# Designing a minibinder against a betaproteobacterial esterase

This esterase from Betaproteobacteria presents a mixed surface: a strand with backbone groups available for hydrogen bonding, a hydrophobic patch beside it, and charged residues around the rim. A binder has to accommodate all of this chemistry at once. The structures and outcomes here are a structural model's predictions, plausible but unverified by experiment.

Target sequence: MKPTTVVYLHGFRSSPQSSKAVMVCADLEQFGITARCPQLDIAPKVAMAQAQEEIDTALARGDRIRLIGSSLGGFFASALMERHPQAAEFKAALLNPAPWPARDLQDHVGELPAWHTNEVLHFRAEYLNDLKALEVGISLPQRYLLVAAKGDELLDWREMVARYPGAQQLVLEGSDHSISDFDRHWPVVRKFLLS

Starting binder, 84 residues: SILDELSAEELEAIYLSFKEFTDLVADEEIAPDVRITMPLPPDDLDSYIYLNSDGEVILRDGDDYYKLTYEDGEFSQEPYDPNQ

This is the structural model for those sequences.
Amino acid sequence: MKPTTVVYLHGFRSSPQSSKAVMVCADLEQFGITARCPQLDIAPKVAMAQAQEEIDTALARGDRIRLIGSSLGGFFASALMERHPQAAEFKAALLNPAPWPARDLQDHVGELPAWHTNEVLHFRAEYLNDLKALEVGISLPQRYLLVAAKGDELLDWREMVARYPGAQQLVLEGSDHSISDFDRHWPVVRKFLLS
Amino acid sequence: SILDELSAEELEAIYLSFKEFTDLVADEEIAPDVRITMPLPPDDLDSYIYLNSDGEVILRDGDDYYKLTYEDGEFSQEPYDPNQ
């Protein structure tokens, strides 16, 4: 098997310390798979550049690329999959991906607490335009696995499904936005990514 | 209707792609509250392929359901009762 790097893209106000990110990265390292979980900046252009750098560094050493994106990180992963010149060879798993973050984050402009630290994040109005510019329709949908929870209390799973036509999907009949039961589903997601 | 949007050859290719995924994960424990699906045009919520509890591949096309099979190079579909 070609060496593989998995890049985990966390969600809005989140960090590499999220329980899903920690579990995923620890598990991948036990399989001898390089796992990268950069601390994404609150500015979308910076977050995208950070993710791009992780991808390009891994490609430079000959690794194949796999993406995992949670919530806003799923939106970023989709944008990378459709914009990166080598992305026809990538696969992405999207965990409750944000379908319309430019719409949904309008009321979050201002100072926001980070979920895993005491830091204050500054979400600026111009970031909404940057998010709008990153909206993509998908191509080659077999490269994507959507995990969508009907129990998501923050986002509408129907809007997630509609953004990824033709992709295989795991539709969770309950669960929640964080997918607090994600350890039950990770083996399927891992198998898809490593295939 | 999916059958109005897709040729028989296109539906076969979609079936084979979906089957490749379900075969890949067949040895994993999949919780009973998880549905494995592939949404299709024209209506992603009413037009999709899914795996039923017996491991059969089912096409939903609005209110109509079909069991899809591929054996010995032959792709076929037959009416399916989702309430059985």
């Amino acid at each position: 098997m070609k060496p593989t790097t998995v890049v985990y893209l966390h969600g809005f106000r989140s960090s590499p310390q999220s329980s899903k990110a920690v579990m995923v990265c620890a598990d991948l390292e036990q399989f001898g798979i390089t796992a990268r979980c950069p601390q994404l900046d609150i500015a979308p252009k910076v977050a995208m550049a950070q993710a791009q750098e992780e991808i390009d560094t891994a490609l430079a050493r000959g690794d194949r690329i796999r993406l995992i994106g949670s919530s806003l990180g799923g939106f970023f992963a989709s944008a990378l999959m459709e914009r990166h010149p080598q992305a026809a060879e990538f696969k992405a798993a999207l965990l409750n991906p944000a379908p319309w973050p430019a719409r949904d984050l309008q009321d979050h402009v201002g100072e926001l607490p980070a979920w895993h630290t005491n830091e204050v994040l500054h979400f600026r109005a111009e970031y909404l335009n940057d998010l709008k510019a990153l909206e993509v329709g998908i191509s080659l949908p077999q490269r994507y696995l959507l995990v969508a929870a009907k129990g998501d209390e923050l986002l509408d799973w129907r809007e997630m499904v509609a953004r990824y036509p033709g992709a295989q999907q795991l539709v969770l009949e309950g669960s929640d936005h964080s997918i607090s039961d994600f350890d039950r589903h990770w083996p399927v997601v891992r198998k898809f990514l490593l295939s | 209707s999916i059958l109005d949007e897709l040729s028989a050859e296109e539906l076969e290719a979609i079936y084979l792609s979906f089957k490749e995924f379900t075969d890949l994960v067949a040895d994993e424990e999949i919780a009973p509250d998880v549905r494995i699906t592939m949404p299709l045009p024209p209506d992603d919520l009413d037009s999709y392929i899914y795996l039923n509890s017996d491991g059969e591949v089912i096409l939903r096309d609005g209110d109509d359901y079909y069991k899809l099979t591929y054996e010995d190079g032959e792709f076929s579909q037959e009416p399916y009762d989702p309430n059985q």

Each round mutates the incumbent, the best binder so far, and is judged against it.

## Round 1: Ser17Asp and Val34Ile

Ser17, on the binder's first helix, grazes target Gln142. Val34, on its first strand, rests against target Leu170 and Leu172. Is there any binding benefit from Ser17Asp with Val34Ile?

Result: None. The pair is a predicted liability.

Asp17 hydrogen-bonds to the backbone of target Gln168, while Ile34 trades Leu170 for His185. The larger side chain may fit less well, but either mutation could be responsible.

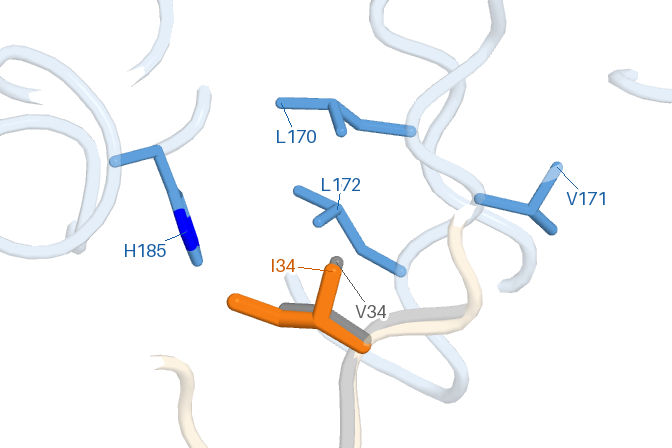
Val34Ile near target Leu170, Leu172 and His185, with the old side chain gray, the new one orange and target residues blue. Throughout, dashed lines are the polar contacts of just the one model drawn; some don't hold up in repeat predictions, and the text doesn't count them.

## Round 2: Phe21Asn and Asp27Gln

The binder's helical Phe21 nestles among target Leu145, Gln168, Leu170 and Phe192, and its loop residue Asp27 forms a salt bridge with Lys191. Should Phe21Asn with Asp27Gln be avoided?

Result: Yes, predicted binding drops sharply.

The variant cannot be placed reliably on the target, so its contacts are unknown. Losing both an aromatic ring and a charge pair plausibly explains the drop.

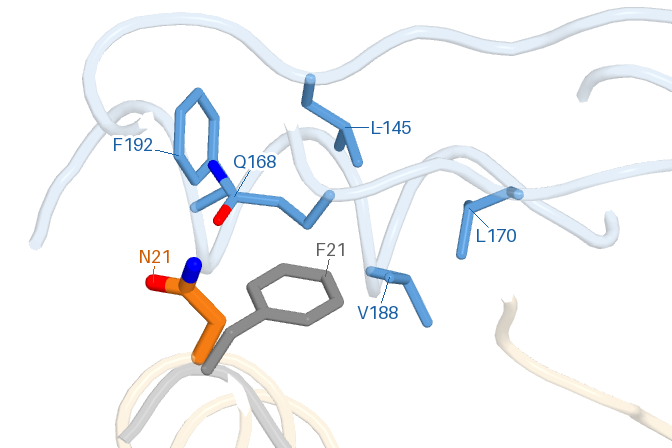
Phe21Asn, overlaid on the earlier design's pose, with target Leu145, Gln168, Leu170 and Phe192.

## Round 3: Leu24Val

Leu24, on the binder's first helix, lies against target Lys191 and Ser195. Would the Leu24Val variant outcompete the incumbent?

Result: No, it would be expected to lose.

Val24 keeps the same partners, and binder Arg35 gains contact with target Glu173, so the contacts do not explain the loss. Valine's shorter reach and lower helix propensity may contribute.

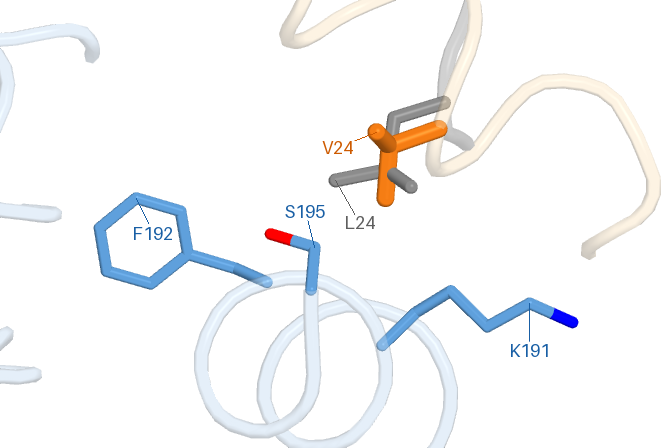
Leu24Val beside target Lys191, Phe192 and Ser195.

## Round 4: Ser17Lys

Binder Ser17 only brushes target Gln142. Is Ser17Lys beneficial, detrimental or neutral?

Result: Neutral, as predicted.

The longer lysine settles against Gln142, but this probably peripheral contact seems to add little.

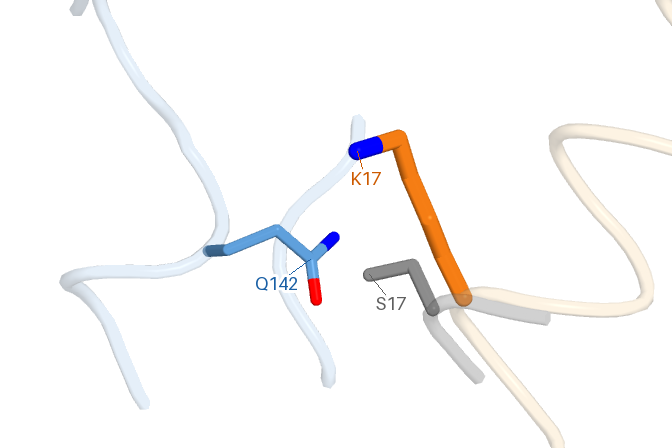
Ser17Lys next to target Gln142.

## Round 5: Ile36Val and Ile49Leu

Ile36, on the binder's first strand, touches target Leu170. Ile49, on its second, has no lasting target contact. How does Ile36Val with Ile49Leu alter the interaction?

Result: The predicted interaction is enhanced, and the variant becomes the incumbent.

Val36 still touches Leu170, Leu49 stays off the interface, and binder Arg35 gains contact with target Glu173. That contact also appears in the losing Leu24Val variant, so it is a weak explanation. Either mutation might improve the binder's internal packing.

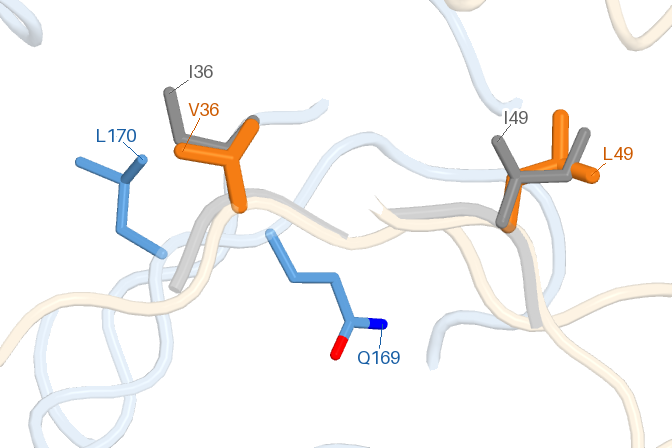
Ile36Val and Ile49Leu, with target Gln169 and Leu170.

## Round 6: Pro39Leu

Pro39, on the binder's first strand, contacts target Val161 and Gln169 and shares a backbone hydrogen bond with Gly166. Does Pro39Leu offer any binding benefit?

Result: Yes, a predicted benefit, and it is carried forward.

Leu39 keeps Val161 and the hydrogen bond while exchanging Gln169 for Pro165. Binder Met38 loses touch with target Gln168. Leucine may cover this hydrophobic spot better, or removing proline's rigid ring may relax the strand.

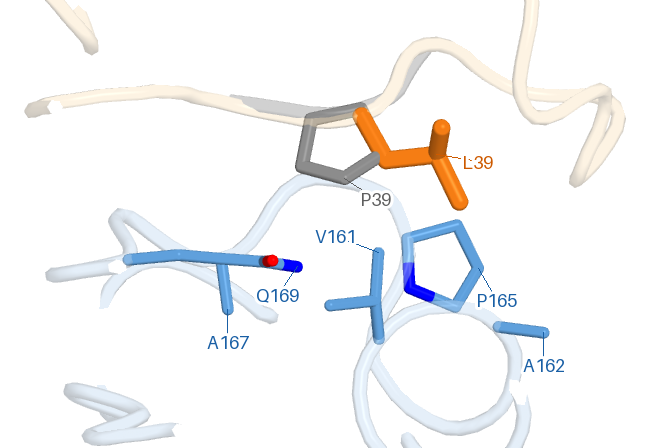
Pro39Leu among target Val161, Pro165 and Gln169.

## Round 7: Phe21Met

Binder Phe21 fills the space between target Leu145, Gln168, Leu170 and Phe192. Should Phe21Met be avoided?

Result: Yes, modelled binding falls steeply.

Met21 retains Gln168 and Phe192 but no longer reaches the leucines. Binder Thr37 gains a hydrogen bond to target Gln169, while Arg35, Met38 and Leu45 of the binder lose contacts. Hydrophobicity alone seems insufficient here: a thin, flexible chain probably cannot replace the broad ring.

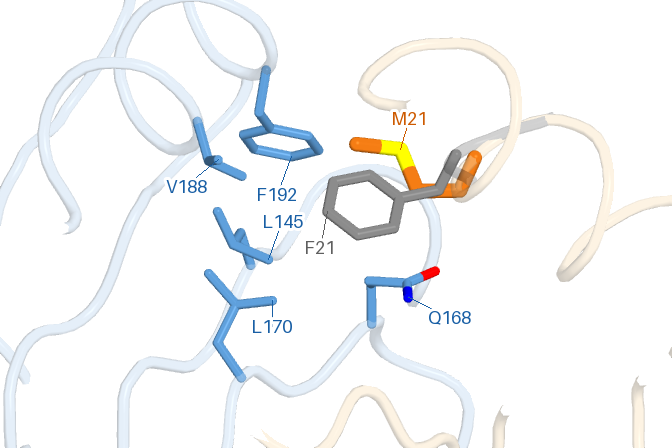
Phe21Met with target Leu145, Gln168, Leu170 and Phe192.

## Round 8: Glu28Arg and Pro41Met

In the binder's loops, Glu28 leans on target Pro187, Val188 and Lys191, forming a salt bridge with the lysine, and Pro41 skims Pro165. Would a variant with Glu28Arg and Pro41Met outcompete the incumbent?

Result: No, it is predicted to lose by a wide margin.

Arg28 keeps Val188 but brings positive charge near target Arg190 and Lys191. Met41 makes no steady contact. Binder Pro42 replaces Leu39 against target Pro165, and binder Leu45 leaves Val161 and Ala162. Repulsion is the likeliest culprit, although neither mutation is tested alone.

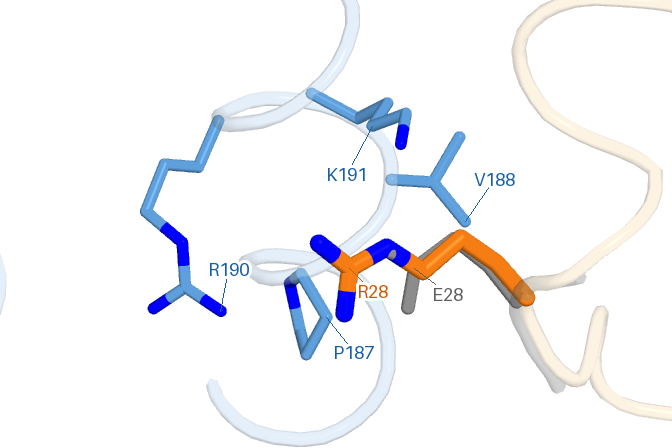
Glu28Arg near target Pro187, Val188, Arg190 and Lys191.

## Round 9: Val25Ile and Thr37Val

The binder's helical Val25 touches target Val188 and Lys191, and its strand residue Thr37 pairs backbone to backbone with Gln169. Which label fits Val25Ile with Thr37Val: beneficial, detrimental or neutral?

Result: Neutral, by prediction.

Ile25 keeps only Val188. Val37 preserves the hydrogen bonding and also rests against Gln169. Binder Pro41 replaces Leu39 at target Pro165, and binder Leu45 leaves Val161 and Ala162. Gains and losses may cancel.

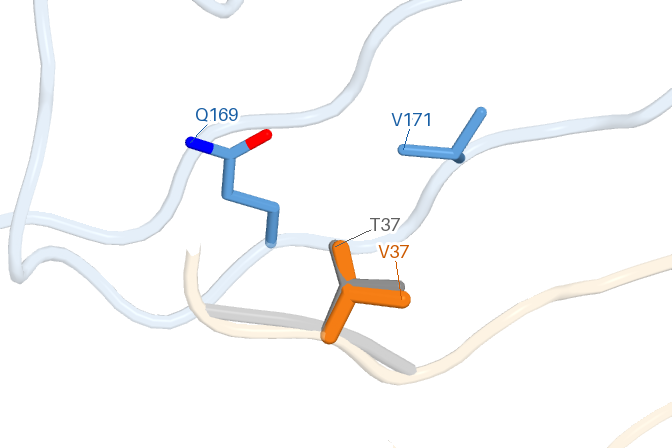
Thr37Val beside target Gln169 and Val171.

## Round 10: Gln77Met

Gln77, on the binder's fifth strand, has no persistent target contact. What does Gln77Met do to the interaction?

Result: It leaves the modelled interaction essentially unaltered.

Met77 also stays clear of the target, which probably explains the indifference.

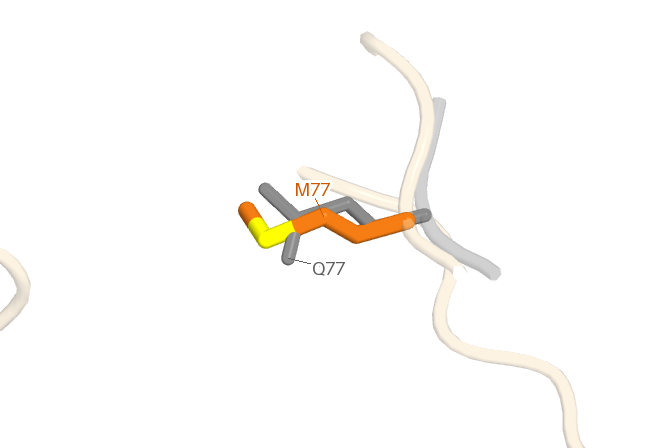
Gln77Met, with no target residue close enough to draw.

## Round 11: Val25Ile and Lys67Leu

Binder Val25 contacts target Val188 and Lys191, whereas Lys67, on the binder's fourth strand, is off the interface. Is there any binding benefit from Val25Ile with Lys67Leu?

Result: No predicted benefit, and no harm.

Ile25 again keeps only Val188, and Leu67 finds no target partner. Either branched hydrophobic residue appears adequate at position 25.

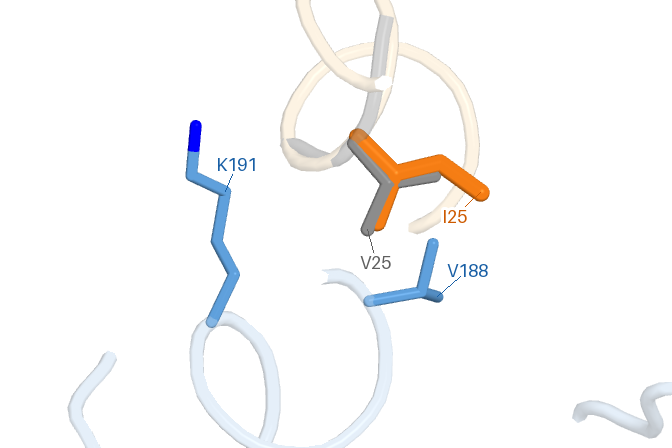
Val25Ile with target Val188 and Lys191.

## Round 12: Thr37Val and Pro41Asn

Binder Thr37 hydrogen-bonds through its backbone to target Gln169, and binder Pro41 lightly touches Pro165. Should Thr37Val with Pro41Asn be avoided?

Result: No, the pair boosts predicted binding and joins the incumbent.

Val37 keeps the backbone pairing and adds contact with Gln169, while Asn41 has no steady partner. Binder Pro42 and Leu39 swap roles at target Pro165, and binder Leu45 leaves Val161 and Ala162. Those shifts also occur in round 8, so they cannot alone explain the gain. Since Thr37Val is part of a neutral pair in round 9, asparagine may be helping the loop, but neither mutation is isolated.

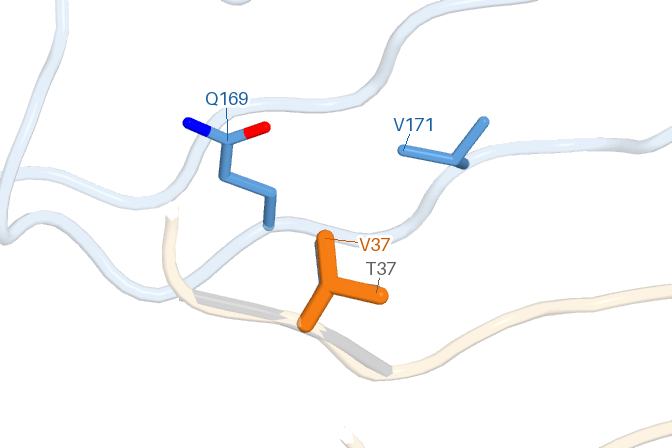
Thr37Val alongside target Gln169 and Val171.

## Round 13: Pro42Glu

The binder's loop residue Pro42 lies against target Ala162 and Pro165. Would the Pro42Glu variant outcompete the incumbent?

Result: Plausibly not; in the model they look evenly matched.

Glu42 keeps Pro165 and gives up Ala162, suggesting that the latter contact is dispensable.

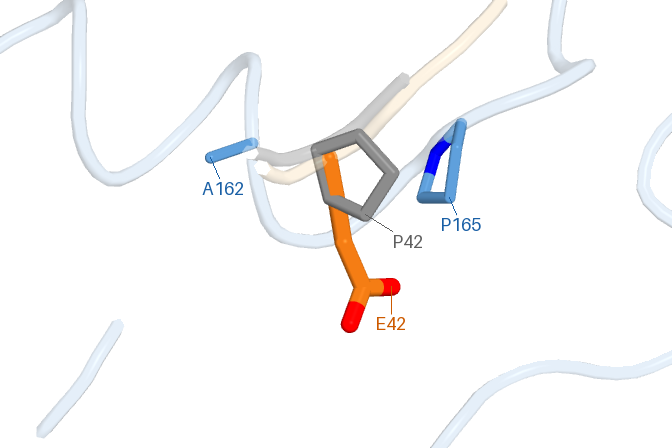
Pro42Glu near target Ala162 and Pro165.

## Round 14: Ala31Ser

Ala31, in a binder loop, just reaches target Arg184. Is Ala31Ser best called beneficial, detrimental or neutral?

Result: The prediction is neutral.

Ser31 hydrogen-bonds to Arg184, while binder Arg35 comes near the like-charged target Lys150. An exposed hydrogen bond competes with water, so it may be worth little.

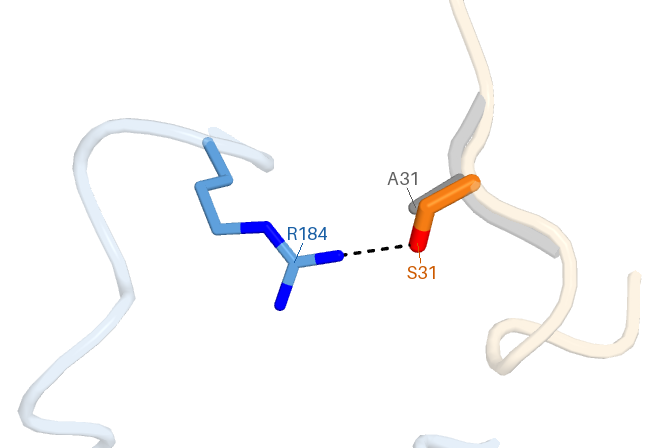
Ala31Ser beside target Arg184.

## Round 15: Leu24Arg and Ala31Val

Binder Leu24 rests against target Lys191 and Ser195, and binder Ala31 grazes Arg184. How does Leu24Arg with Ala31Val change the interaction?

Result: The predicted interaction is greatly diminished.

Arg24 keeps both partners and hydrogen-bonds to Ser195, but approaches the positive target Lys91. Val31 leans on Arg184. Elsewhere, binder Arg35 nears target Lys150, Val36 gains Leu170, and Ile30 loses Val188. Repulsion and the loss of leucine's fit are plausible causes, though Val31 may share the blame.

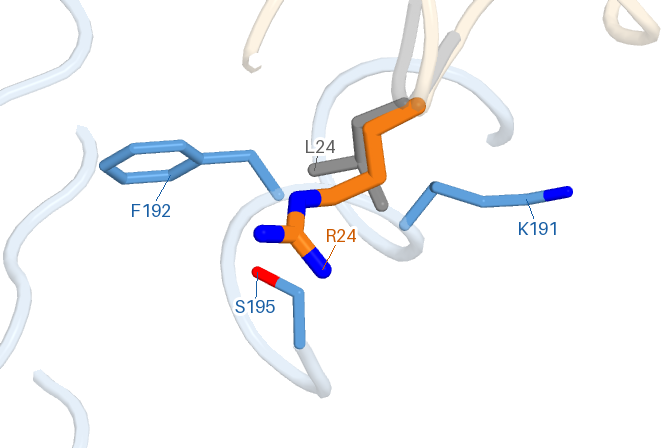
Leu24Arg with target Lys191, Phe192 and Ser195.

## Round 16: Leu39Tyr

Binder Leu39 touches target Val161 and shares a backbone hydrogen bond with Gly166. Does Leu39Tyr bring any binding benefit?

Result: Neither benefit nor harm is predicted.

Tyr39 keeps these interactions and reaches target Trp157 and Gln169, while binder Val37 gains Val171. There seems to be room for a ring, but no reward for it.

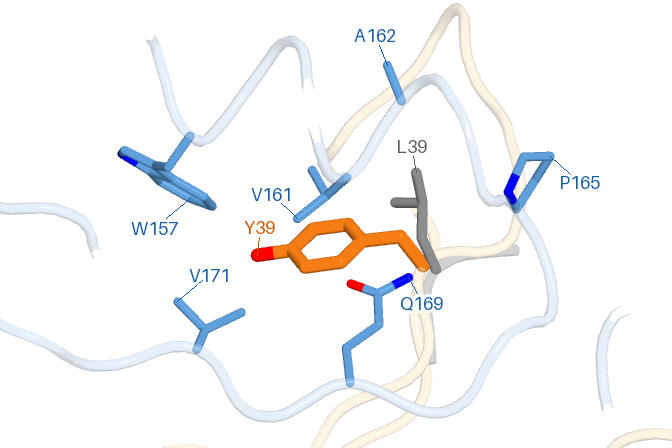
Leu39Tyr among target Trp157, Val161 and Gln169.

## The final design

The best design comes from round 12 and carries Ile36Val, Thr37Val, Pro39Leu, Pro41Asn and Ile49Leu. Its predicted binding is far better than the starting binder's, and its interface is modelled with confidence.

Final sequence: SILDELSAEELEAIYLSFKEFTDLVADEEIAPDVRVVMLLNPDDLDSYLYLNSDGEVILRDGDDYYKLTYEDGEFSQEPYDPNQ

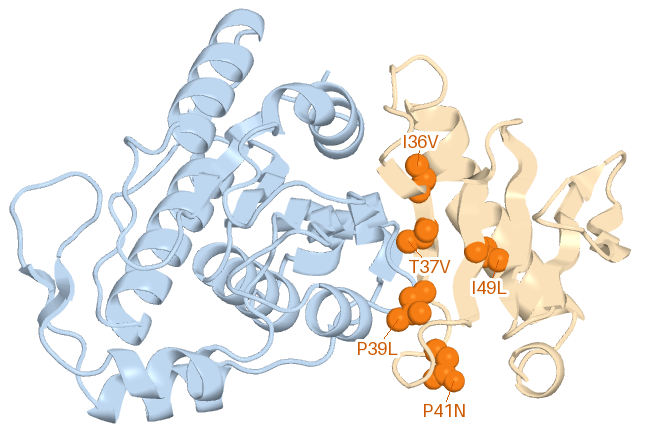
The final complex, with the target pale blue, the binder pale orange and the mutated side chains as orange spheres.

## What this target wants

The predictions favor a binder strand whose backbone, at positions 33, 35, 37 and 39, pairs with target Glu173, Val171, Gln169 and Gly166. The best design has valines at 34, 36 and 37, and leucine or tyrosine serves at 39, against target Val161.

On the binder's helix, they favor phenylalanine at 21 for the patch around target Leu145, Leu170 and Phe192, leucine at 24, and valine or isoleucine at 25 against Val188. Acidic binder residues complement the rim, with Asp27 and Glu28 facing target Lys191 and Asp33 facing Arg184.

The modelled outcomes argue against giving up the ring at binder position 21 or shortening the side chain at 24. Less directly, they discourage arginine at 24 or 28, near the target's own positive charges. Extra peripheral contacts, such as those of Lys17 and Ser31, bring no predicted gain.